Reshaping an antibody Fv against an OB-fold protein

The starting design was an antibody Fv with no well-defined predicted position on its target, a nucleic acid binding OB-fold protein of the tRNA/helicase type from a mine drainage metagenome. All structures and outcomes described here were predicted by computer, and none was checked by experiment.

Target, possibly one domain of the full protein: MPASTPPKTFISDLRPSHTVTIEASVVQLDPVREITQRDGTKKKVRSGRLKDETGEVSLVLWGNEVELVVEGDHVRIIHGWVKDYQGQPQISLGWTGKLEKL

Starting design: VH: QVQLVQSGAEVKKPGASVKVSCKASGYTFTDYGMNWMRQAPGQGLEWMGWIDPKSGAITYADKFQGRVTFTLDTSISTAYMELSRLRSDDTAVYYCARDYYDDYYYAYTIDIWGQGTLVTVSS VL: DVVMTQSPLSLPVTLGQPASISCRSSQSLNYNDIFSYDHWYLQKPGQSPQLLIYLVSIRFSGVPDRFSGSGSGTDFTLKISRVEAEDVGVYYCMQSTNLPDTFGQGTKLEIK

Predicted complex (target, then binder):
């Protein structure tokens, strides 16, 4: 049985509350930041932007994910989560998401 | 229906201690953190700290460190807050409130509040 | 500790008119460029506080859509598009970016 690649979704077609597979360039990464959780422990977070031929979308990376990419990388996100915040989509990996450098 | 029901009003003298109970119903007690707040008469809200019923982890606000103790009895789904060495400026309504974690946004919020317990400290 | 400063502290409003409440934090509440940990509560007369808005702009379950929140960084706003009698009470902003959680001093909304 041949291996299948999940069909990719263009950024202009993203819809909240769905998992997607996209291919995009990392065009912006913000500095890594830490938040203090209720128990006093720290959790890392990093935002950025992904771009394909149809548009741009926000990327949010958590914990150990914050070091997976650098600006200029071309990546495939497989089964990433699309969330809505203030009317704008954003992508995170979540439990199901994988990030591949291309 | 999710509820937090607190013990009744108390009158205390300076130097005493008070222990307020907060009984949870309508949800799995150990799945949600518990916050404690207070509100002095005619004033705003002040966060006192938080306890995780699952792990037992506790965070006290620095202002109350050394005077406040949070405890639990998970067999009856009840949280307790004890404040010692009471002063007249500890007169307030004390609230327990449930901590809800929104895993979609990776954020905590305080969603359900108890009815409040008036503690009056008078000489 | 992060200081939350509300304006105005007293807000008389005619029924059916819009209302706006500002909250400013002494430190940035940005979690990243997308999220800020600013929340809004209403305490109706004689009641315990109830959650209205969390994460700046997300309405809690059952909150009418006439309530909206906006802002980022240090500046946050709660708007009521059309004030109803049930909206009277004291409004608090609250931050949870940095321990301890801290509340604004409250804005008393009343019908004039």
């Amino acid at each position: 049985m041949p291996a299948s690649t999940p069909p990719k979704t263009f950024i202009s077609d993203l819809r909240p509350s769905h998992t997607v597979t996209i291919e995009a360039s990392v065009v912006q990464l913000d500095p890594v930041r830490e938040i203090t959780q209720r128990d006093g422990t720290k959790k890392k977070v990093r935002s950025g932007r992904l771009k394909d031929e149809t548009g741009e979308v926000s990327l949010v990376l958590w914990g150990n994910e914050v070091e997976l990419v650098v600006e200029g990388d071309h990546v495939r996100i497989i089964h990433g989560w699309v969330k809505d915040y203030q009317g704008q989509p954003q992508i995170s990996l979540g439990w199901t998401g994988k990030l591949e450098k291309l | 229906q999710v509820q937090l029901v607190q013990s009744g009003a108390e009158v205390k003298k300076p130097g005493a201690s008070v222990k307020v109970s907060c009984k949870a119903s309508g949800y799995t007690f150990t799945d949600y953190g518990m916050n404690w707040m207070r509100q002095a008469p005619g004033q705003g809200l002040e966060w006192m700290g938080w306890i995780d019923p699952k792990s037992g982890a506790i965070t006290y606000a620095d202002k109350f460190q050394g005077r406040v103790t949070f405890t639990l009895d998970t067999s009856i789904s009840t949280a307790y807050m004890e404040l010692s060495r009471l002063r007249s400026d500890d007169t307030a309504v004390y609230y327990c409130a449930r901590d809800y974690y929104d895993d979609y946004y990776y954020a905590y919020t305080i969603d359900i509040w108890g009815q409040g317990t008036l503690v009056t400290v008078s000489s | 500790d992060v200081v939350m400063t509300q304006s105005p502290l007293s807000l008389p409003v005619t029924l059916g008119q819009p209302a706006s409440i500002s909250c400013r934090s002494s430190q940035s509440l940005n979690y990243n460029d997308i999220f800020s940990y600013d929340h809004w509560y209403l305490q109706k007369p004689g009641q315990s506080p109830q959650l209205l808005i969390y994460l700046v702009s997300i309405r809690f379950s059952g909150v009418p859509d006439r309530f909206s929140g906006s802002g980022s960084g240090t500046d946050f706003t709660l708007k009521i598009s059309r004030v109803e009698a049930e909206d009277v009470g004291v409004y608090y902003c609250m931050q949870s970016t940095n321990l301890p959680d801290t509340f604004g001093q409250g804005t008393k909304l009343e019908i004039k």

Antibody residues carry the prefix H: for the heavy chain or L: for the light chain, and residues without a prefix belong to the target. Numbering is sequential along each chain. Each mutant was made from the running best, initially the starting design, and compared with it.

The first mutant, H:Tyr105Leu + H:Ile110Tyr, removed an aromatic ring from one position in CDR-H3 and added one at another. Neither original residue could be assigned a partner on the target. The mutant was a poorer predicted binder and was dropped. Its placement was also uncertain, so no contacts explained the result.

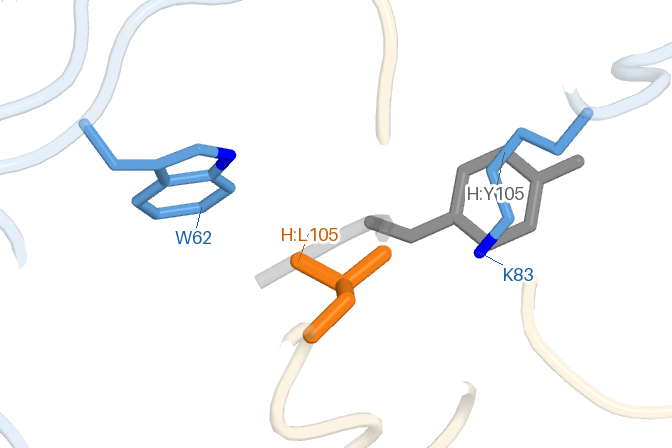
H:Tyr105Leu near Trp62 and Lys83, with the old binder laid onto the new pose, the old side chain gray, the new one orange and target residues blue. Throughout, dashed lines are the polar contacts of just the one model drawn; the text counts only contacts that most of the models share.

H:Asn35Tyr + H:Thr59Tyr put large rings in place of small polar side chains in CDR-H1 and CDR-H2, whose contacts were likewise unknown. This too gave a poorer predicted binder. It found no reliable position on the target, leaving the cause open, and the starting design was retained.

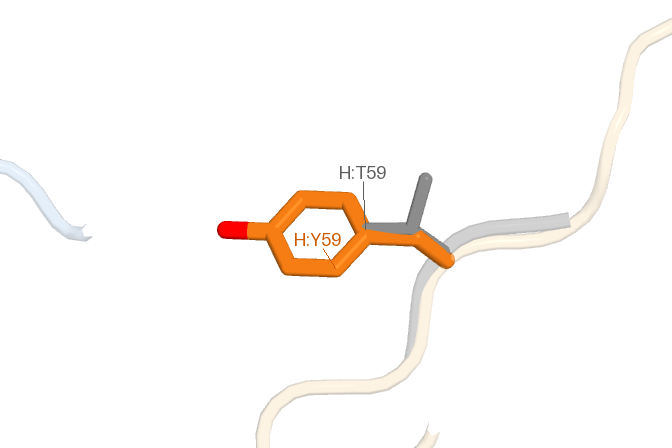
H:Thr59Tyr, with the old binder laid onto the new pose and no target residue near enough to draw.

L:Tyr31Val exchanged a CDR-L1 tyrosine, with no assignable contacts, for a compact branched side chain. The mutant was a far better predicted binder and became the running best. The Fv now took up a defined position, with L:Val31 resting against Ile35 on a target strand. A small nonpolar group probably fitted beside this isoleucine more easily than a bulky ring, although there was no trustworthy earlier pose for comparison.

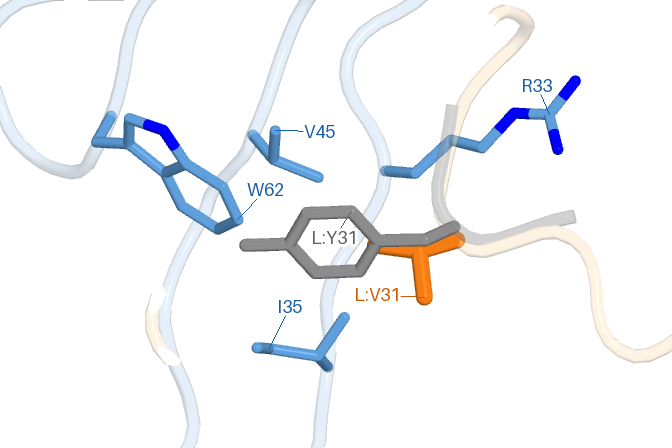
L:Tyr31Val among Arg33, Ile35, Val45 and Trp62.

In CDR-H2, H:Trp50Glu replaced a tryptophan that lay against Arg38 and Asp39 in a target loop. The result was a far poorer predicted binder, which was discarded. The Fv could no longer be placed reliably. Although glutamate can pair with arginine, it lacks the broad face of an indole ring, and its charge may have been unwelcome beside Asp39.

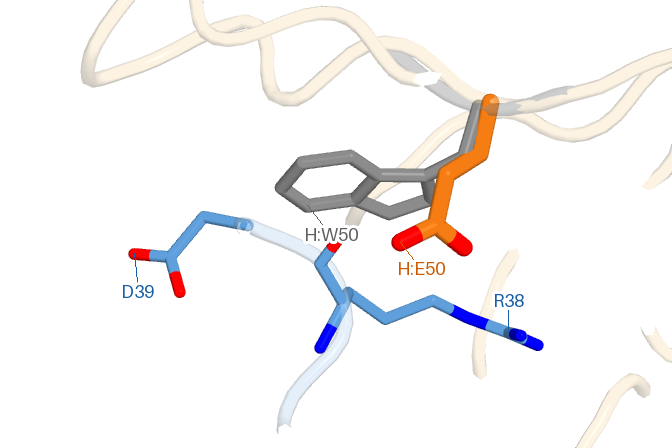
H:Trp50Glu beside Arg38 and Asp39, with the mutant laid onto the earlier design's pose.

L:Ile34Gly + L:Val56Ala trimmed two nonpolar residues. The CDR-L1 isoleucine had leaned on Ser47 and Tyr85, while the CDR-L2 valine only grazed Tyr85 and Gln86. The pair made a far poorer predicted binder and was not kept. The defined pose disappeared, plausibly because packing was lost and glycine loosened the loop, but the two changes could not be separated.

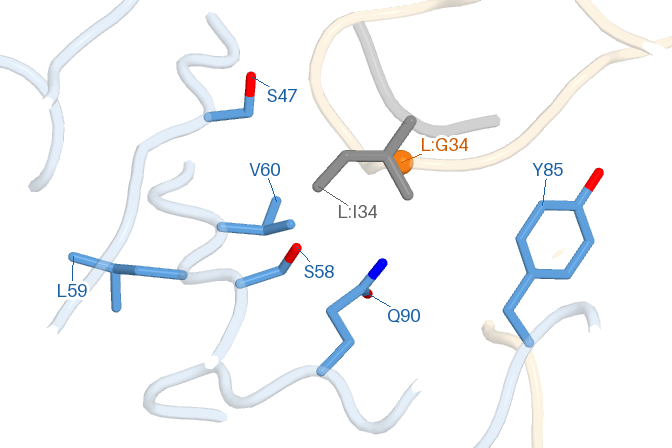
L:Ile34Gly with Ser47, Val60, Tyr85 and Gln90 among the surrounding residues.

H:Asp99Leu removed the CDR-H3 carboxylate that formed a salt bridge with Arg38. This mutant was also a far poorer predicted binder, and the aspartate stayed. With leucine, the Fv had no dependable orientation. The two side chains branch alike, which suggested that the missing feature was a charged or polar partner for the arginine.

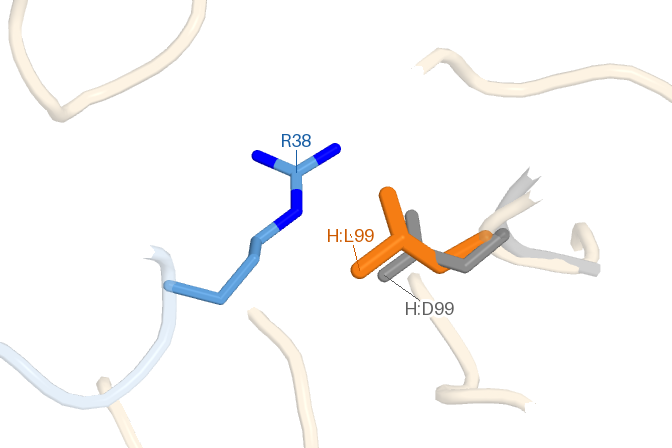
H:Asp99Leu next to Arg38, with the mutant superimposed on the earlier design's pose.

In L:Asp33Pro + L:Val56Ala, the CDR-L1 aspartate had mixed surroundings: it formed a salt bridge with Arg33 but pressed against the like-charged Asp30. The valine brushed Tyr85 and Gln86. A poorer predicted binder resulted and was set aside. Proline settled against Ser47, and alanine kept the valine's faint contacts. Escaping Asp30 at the price of the salt bridge may have gained little, but the decline could not be assigned to either change.

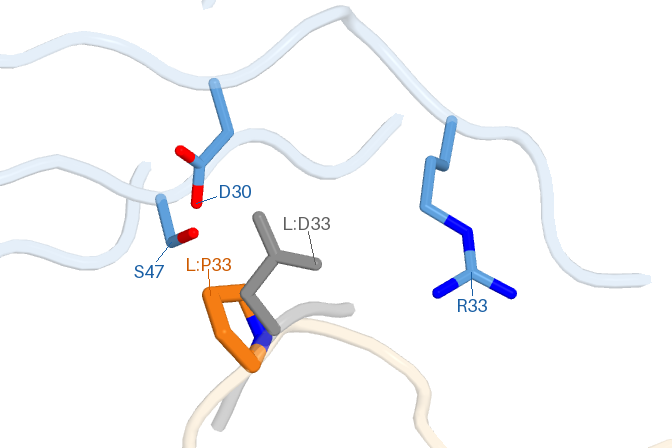
L:Asp33Pro with Asp30, Arg33 and Ser47.

H:Tyr105Gln altered a CDR-H3 tyrosine that skimmed Trp62, Lys83, Asp84, Tyr85 and Gln90. The mutant was a poorer predicted binder, so the tyrosine remained. Glutamine lay against Lys83 and hydrogen-bonded to it, H:Tyr101 gained a hydrogen bond to Lys43, and L:Val56 closed on Tyr85. However, H:Tyr104 lost its bond to the Trp81 backbone and its contact with Lys83, and L:Asn32 left Val45. These losses, or that of the ring's broad coverage, apparently outweighed the gains.

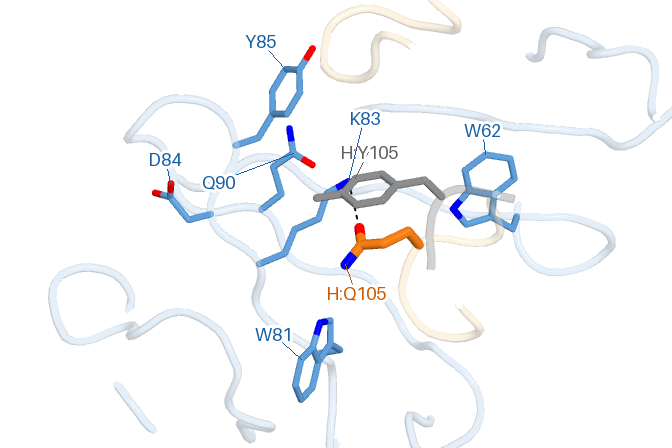
H:Tyr105Gln amid Trp62, Trp81, Lys83, Asp84, Tyr85 and Gln90.

H:Tyr104Phe + H:Tyr106Trp changed the flanking tyrosines. The first had hydrogen-bonded to the backbone of Trp81 and Gln90 while lying against Trp81, Lys83 and Ser92, and the second had covered Lys43 and Trp62. The mutant was a comparable predicted binder and did not displace the running best. Both new rings preserved the packing. The hydrogen bonds of H:Tyr104 vanished, while H:Tyr105 gained one to the Asp84 backbone. Aromatic surface may have mattered more than the hydroxyl groups, or gains and losses may have cancelled.

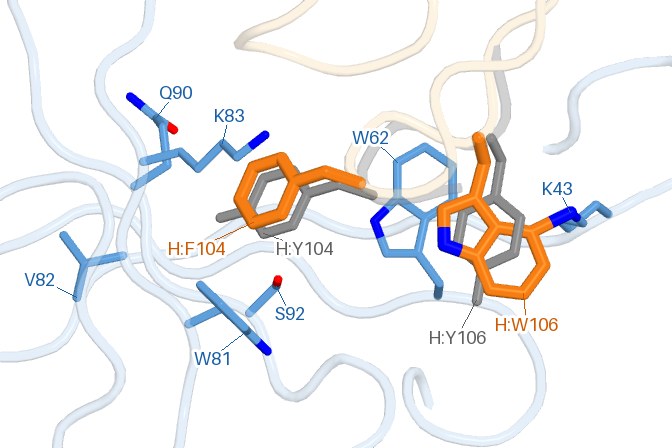
H:Tyr104Phe + H:Tyr106Trp with nearby residues including Lys43, Trp62, Trp81, Lys83, Gln90 and Ser92.

H:Asp99Gln + L:Phe35Leu neutralized the salt-bridge partner of Arg38 and shrank a CDR-L1 residue that spanned Val60, Trp62 and Tyr85. Together they gave a poorer predicted binder, which was dropped. Glutamine still met Arg38, now through a hydrogen bond, and leucine reached the two aromatic residues but not Val60. The missing charge, the smaller nonpolar surface or both could have been responsible.

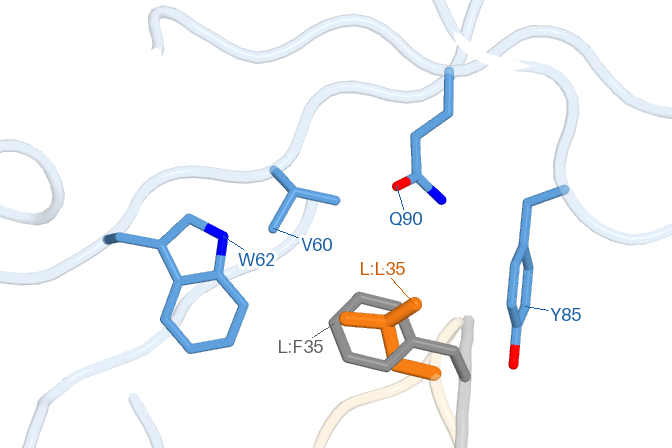
L:Phe35Leu beside Val60, Trp62, Tyr85 and Gln90.

L:Asn32Leu + L:Asp33Pro changed adjacent CDR-L1 residues. The asparagine had rested on Val45 and Ser47, and the aspartate had paired with Arg33 while lying close to Asp30. This was a better predicted binder, and both changes were carried forward. Leucine extended across Val45, Arg46, Ser47 and Val60, whereas proline made only glancing contact with Arg33 and Ser47. L:Ile34 left Tyr85 but gained a backbone hydrogen bond to Gln90. Leucine plausibly suited the valine-bearing strands, and proline may have shaped the loop around it. Since the same proline had appeared in a poorer mutant, the accompanying change seemed to matter, though neither was tried alone.

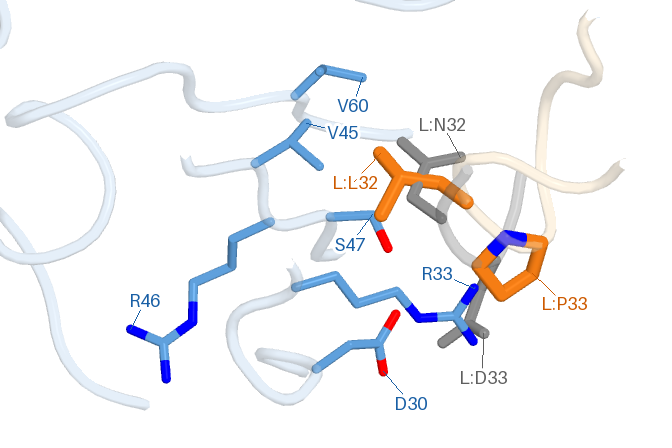
L:Asn32Leu + L:Asp33Pro with Asp30, Arg33, Val45, Arg46, Ser47 and Val60.

H:Tyr106Gly + L:Phe35Met replaced two rings that both met Trp62. The tyrosine had also covered Lys43, and the phenylalanine Val60 and Tyr85. The mutant was a poorer predicted binder and was not kept. Glycine made no lasting contact, methionine held only Tyr85, and H:Asn35 lost a hydrogen bond to Arg38. Uncovering Trp62 was a likely cause, to which either change could have contributed.

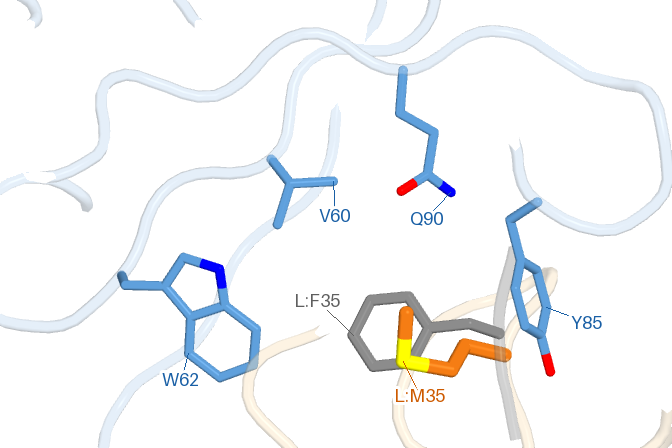
L:Phe35Met near Val60, Trp62, Tyr85 and Gln90.

H:Asp103Glu + L:Ile58Asp changed residues in CDR-H3 and CDR-L2 that had no persistent contact with the target. The mutant proved a better predicted binder and took over as the running best. Glutamate lay against Trp95 and hydrogen-bonded to its backbone, while the new aspartate formed a salt bridge with Lys83. H:Tyr104 shifted from Lys83 and Ser92 toward Leu93 and Gly94, trading its bond to the Trp81 backbone for one between its own backbone and Trp62. Longer reach at one site and complementary charge at the other could both have helped.

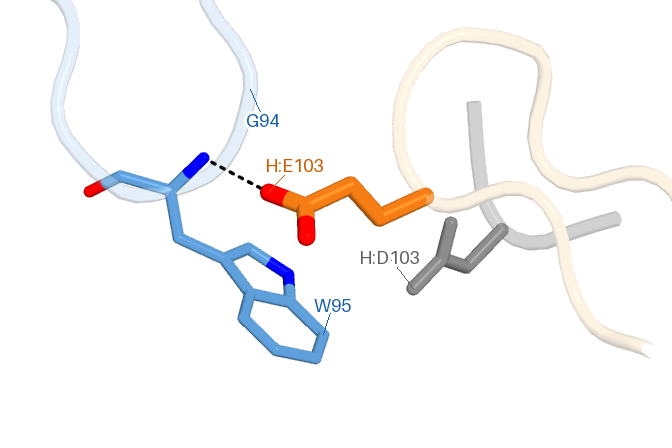
H:Asp103Glu beside Gly94 and Trp95.

H:Glu103Lys + L:Tyr37Phe reversed the charge of the residue bonded to the Trp95 backbone and took the hydroxyl from a CDR-L1 tyrosine resting on Ile35. The result was a poorer predicted binder, and the running best stood. Lysine still lay on Trp95 but made no hydrogen bond, and phenylalanine only grazed Ile35. H:Tyr104 also left Leu93, and L:Leu32 left Arg33. The lost bond or the looser packing might have accounted for the decline.

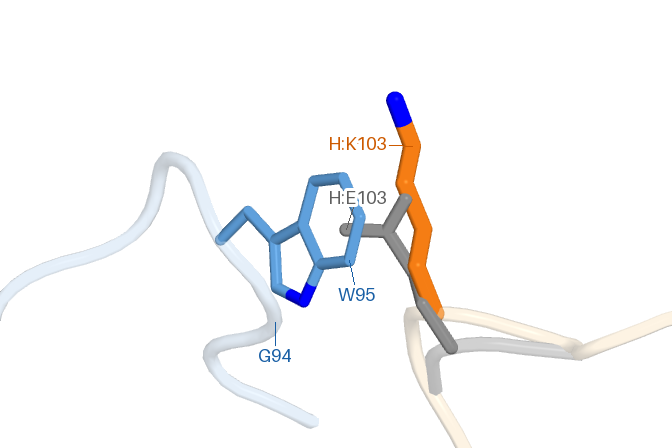
H:Glu103Lys beside Gly94 and Trp95.

H:Tyr101Lys + L:Asp38Leu replaced a CDR-H3 tyrosine that brushed Trp95 and a CDR-L1 aspartate with no regular target partner. This mutant was a better predicted binder, and both changes were kept. Lysine lightly touched Gln37 and Trp95, and leucine stayed off the target, so the contacts did not explain the gain. An effect within the Fv itself was possible.

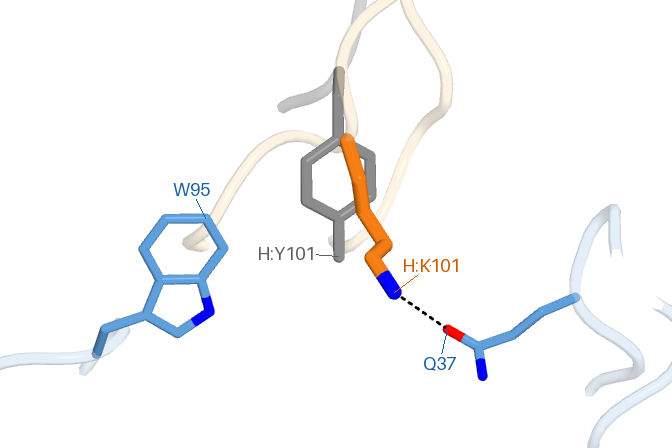
H:Tyr101Lys near Gln37 and Trp95.

H:Tyr108Arg exchanged a CDR-H3 ring that lay against Arg38. The mutant was a similar predicted binder and was not adopted. Arginine kept the packing and added hydrogen bonds to the Thr36 backbone and, through its own backbone, to Arg38. Bringing two positive charges together may have offset those bonds.

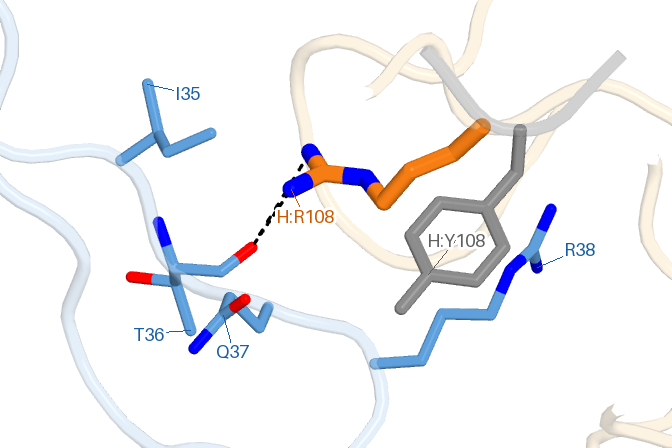
H:Tyr108Arg alongside Ile35, Thr36, Gln37 and Arg38.

The best design overall carried H:Tyr101Lys + H:Asp103Glu + L:Tyr31Val + L:Asn32Leu + L:Asp33Pro + L:Asp38Leu + L:Ile58Asp. It was a far better predicted binder than the starting design, with a confidently modelled interface.

Final design: VH: QVQLVQSGAEVKKPGASVKVSCKASGYTFTDYGMNWMRQAPGQGLEWMGWIDPKSGAITYADKFQGRVTFTLDTSISTAYMELSRLRSDDTAVYYCARDYKDEYYYAYTIDIWGQGTLVTVSS VL: DVVMTQSPLSLPVTLGQPASISCRSSQSLNVLPIFSYLHWYLQKPGQSPQLLIYLVSDRFSGVPDRFSGSGSGTDFTLKISRVEAEDVGVYYCMQSTNLPDTFGQGTKLEIK

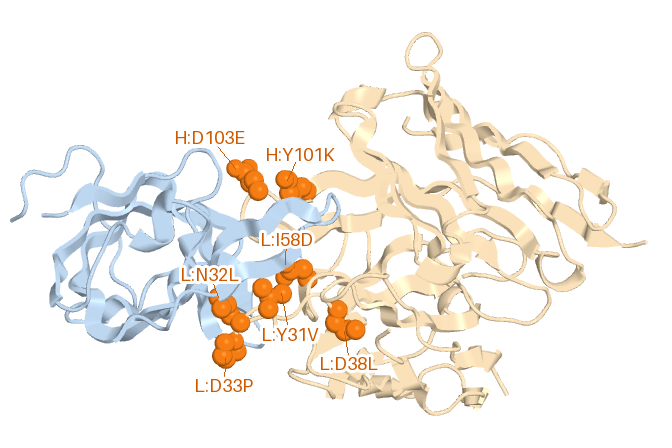
The whole final complex, with the target pale blue, the binder pale orange and side chains that differ from the start as orange spheres.

The predictions favored a binder that surrounded Arg38, with carboxylates from H:Asp99 and L:Asp101 and packing from H:Trp50, H:Tyr108 and L:Leu99. Along the target's strands they favored a nonpolar CDR-L1: compact L:Val31, the one large gain traced to a single change, followed by aliphatic L:Leu32 and L:Ile34 near Ser47 and aromatic L:Phe35 over Val60, Trp62 and Tyr85. The rings of H:Tyr104, H:Tyr105 and H:Tyr106 covered the surface around Trp62, Trp81 and Lys83, and other aromatics were tolerated at the outer two positions. Two acidic residues, favored as a pair, extended the interface: H:Glu103 at the Trp95 backbone and L:Asp58 at Lys83. The predictions argued against replacing H:Trp50 with an acid or removing the charge of H:Asp99. They also disfavored mutants that stripped the rings around Trp62, cut L:Ile34 to glycine or reversed the charge of H:Glu103, although most of that evidence came from paired changes.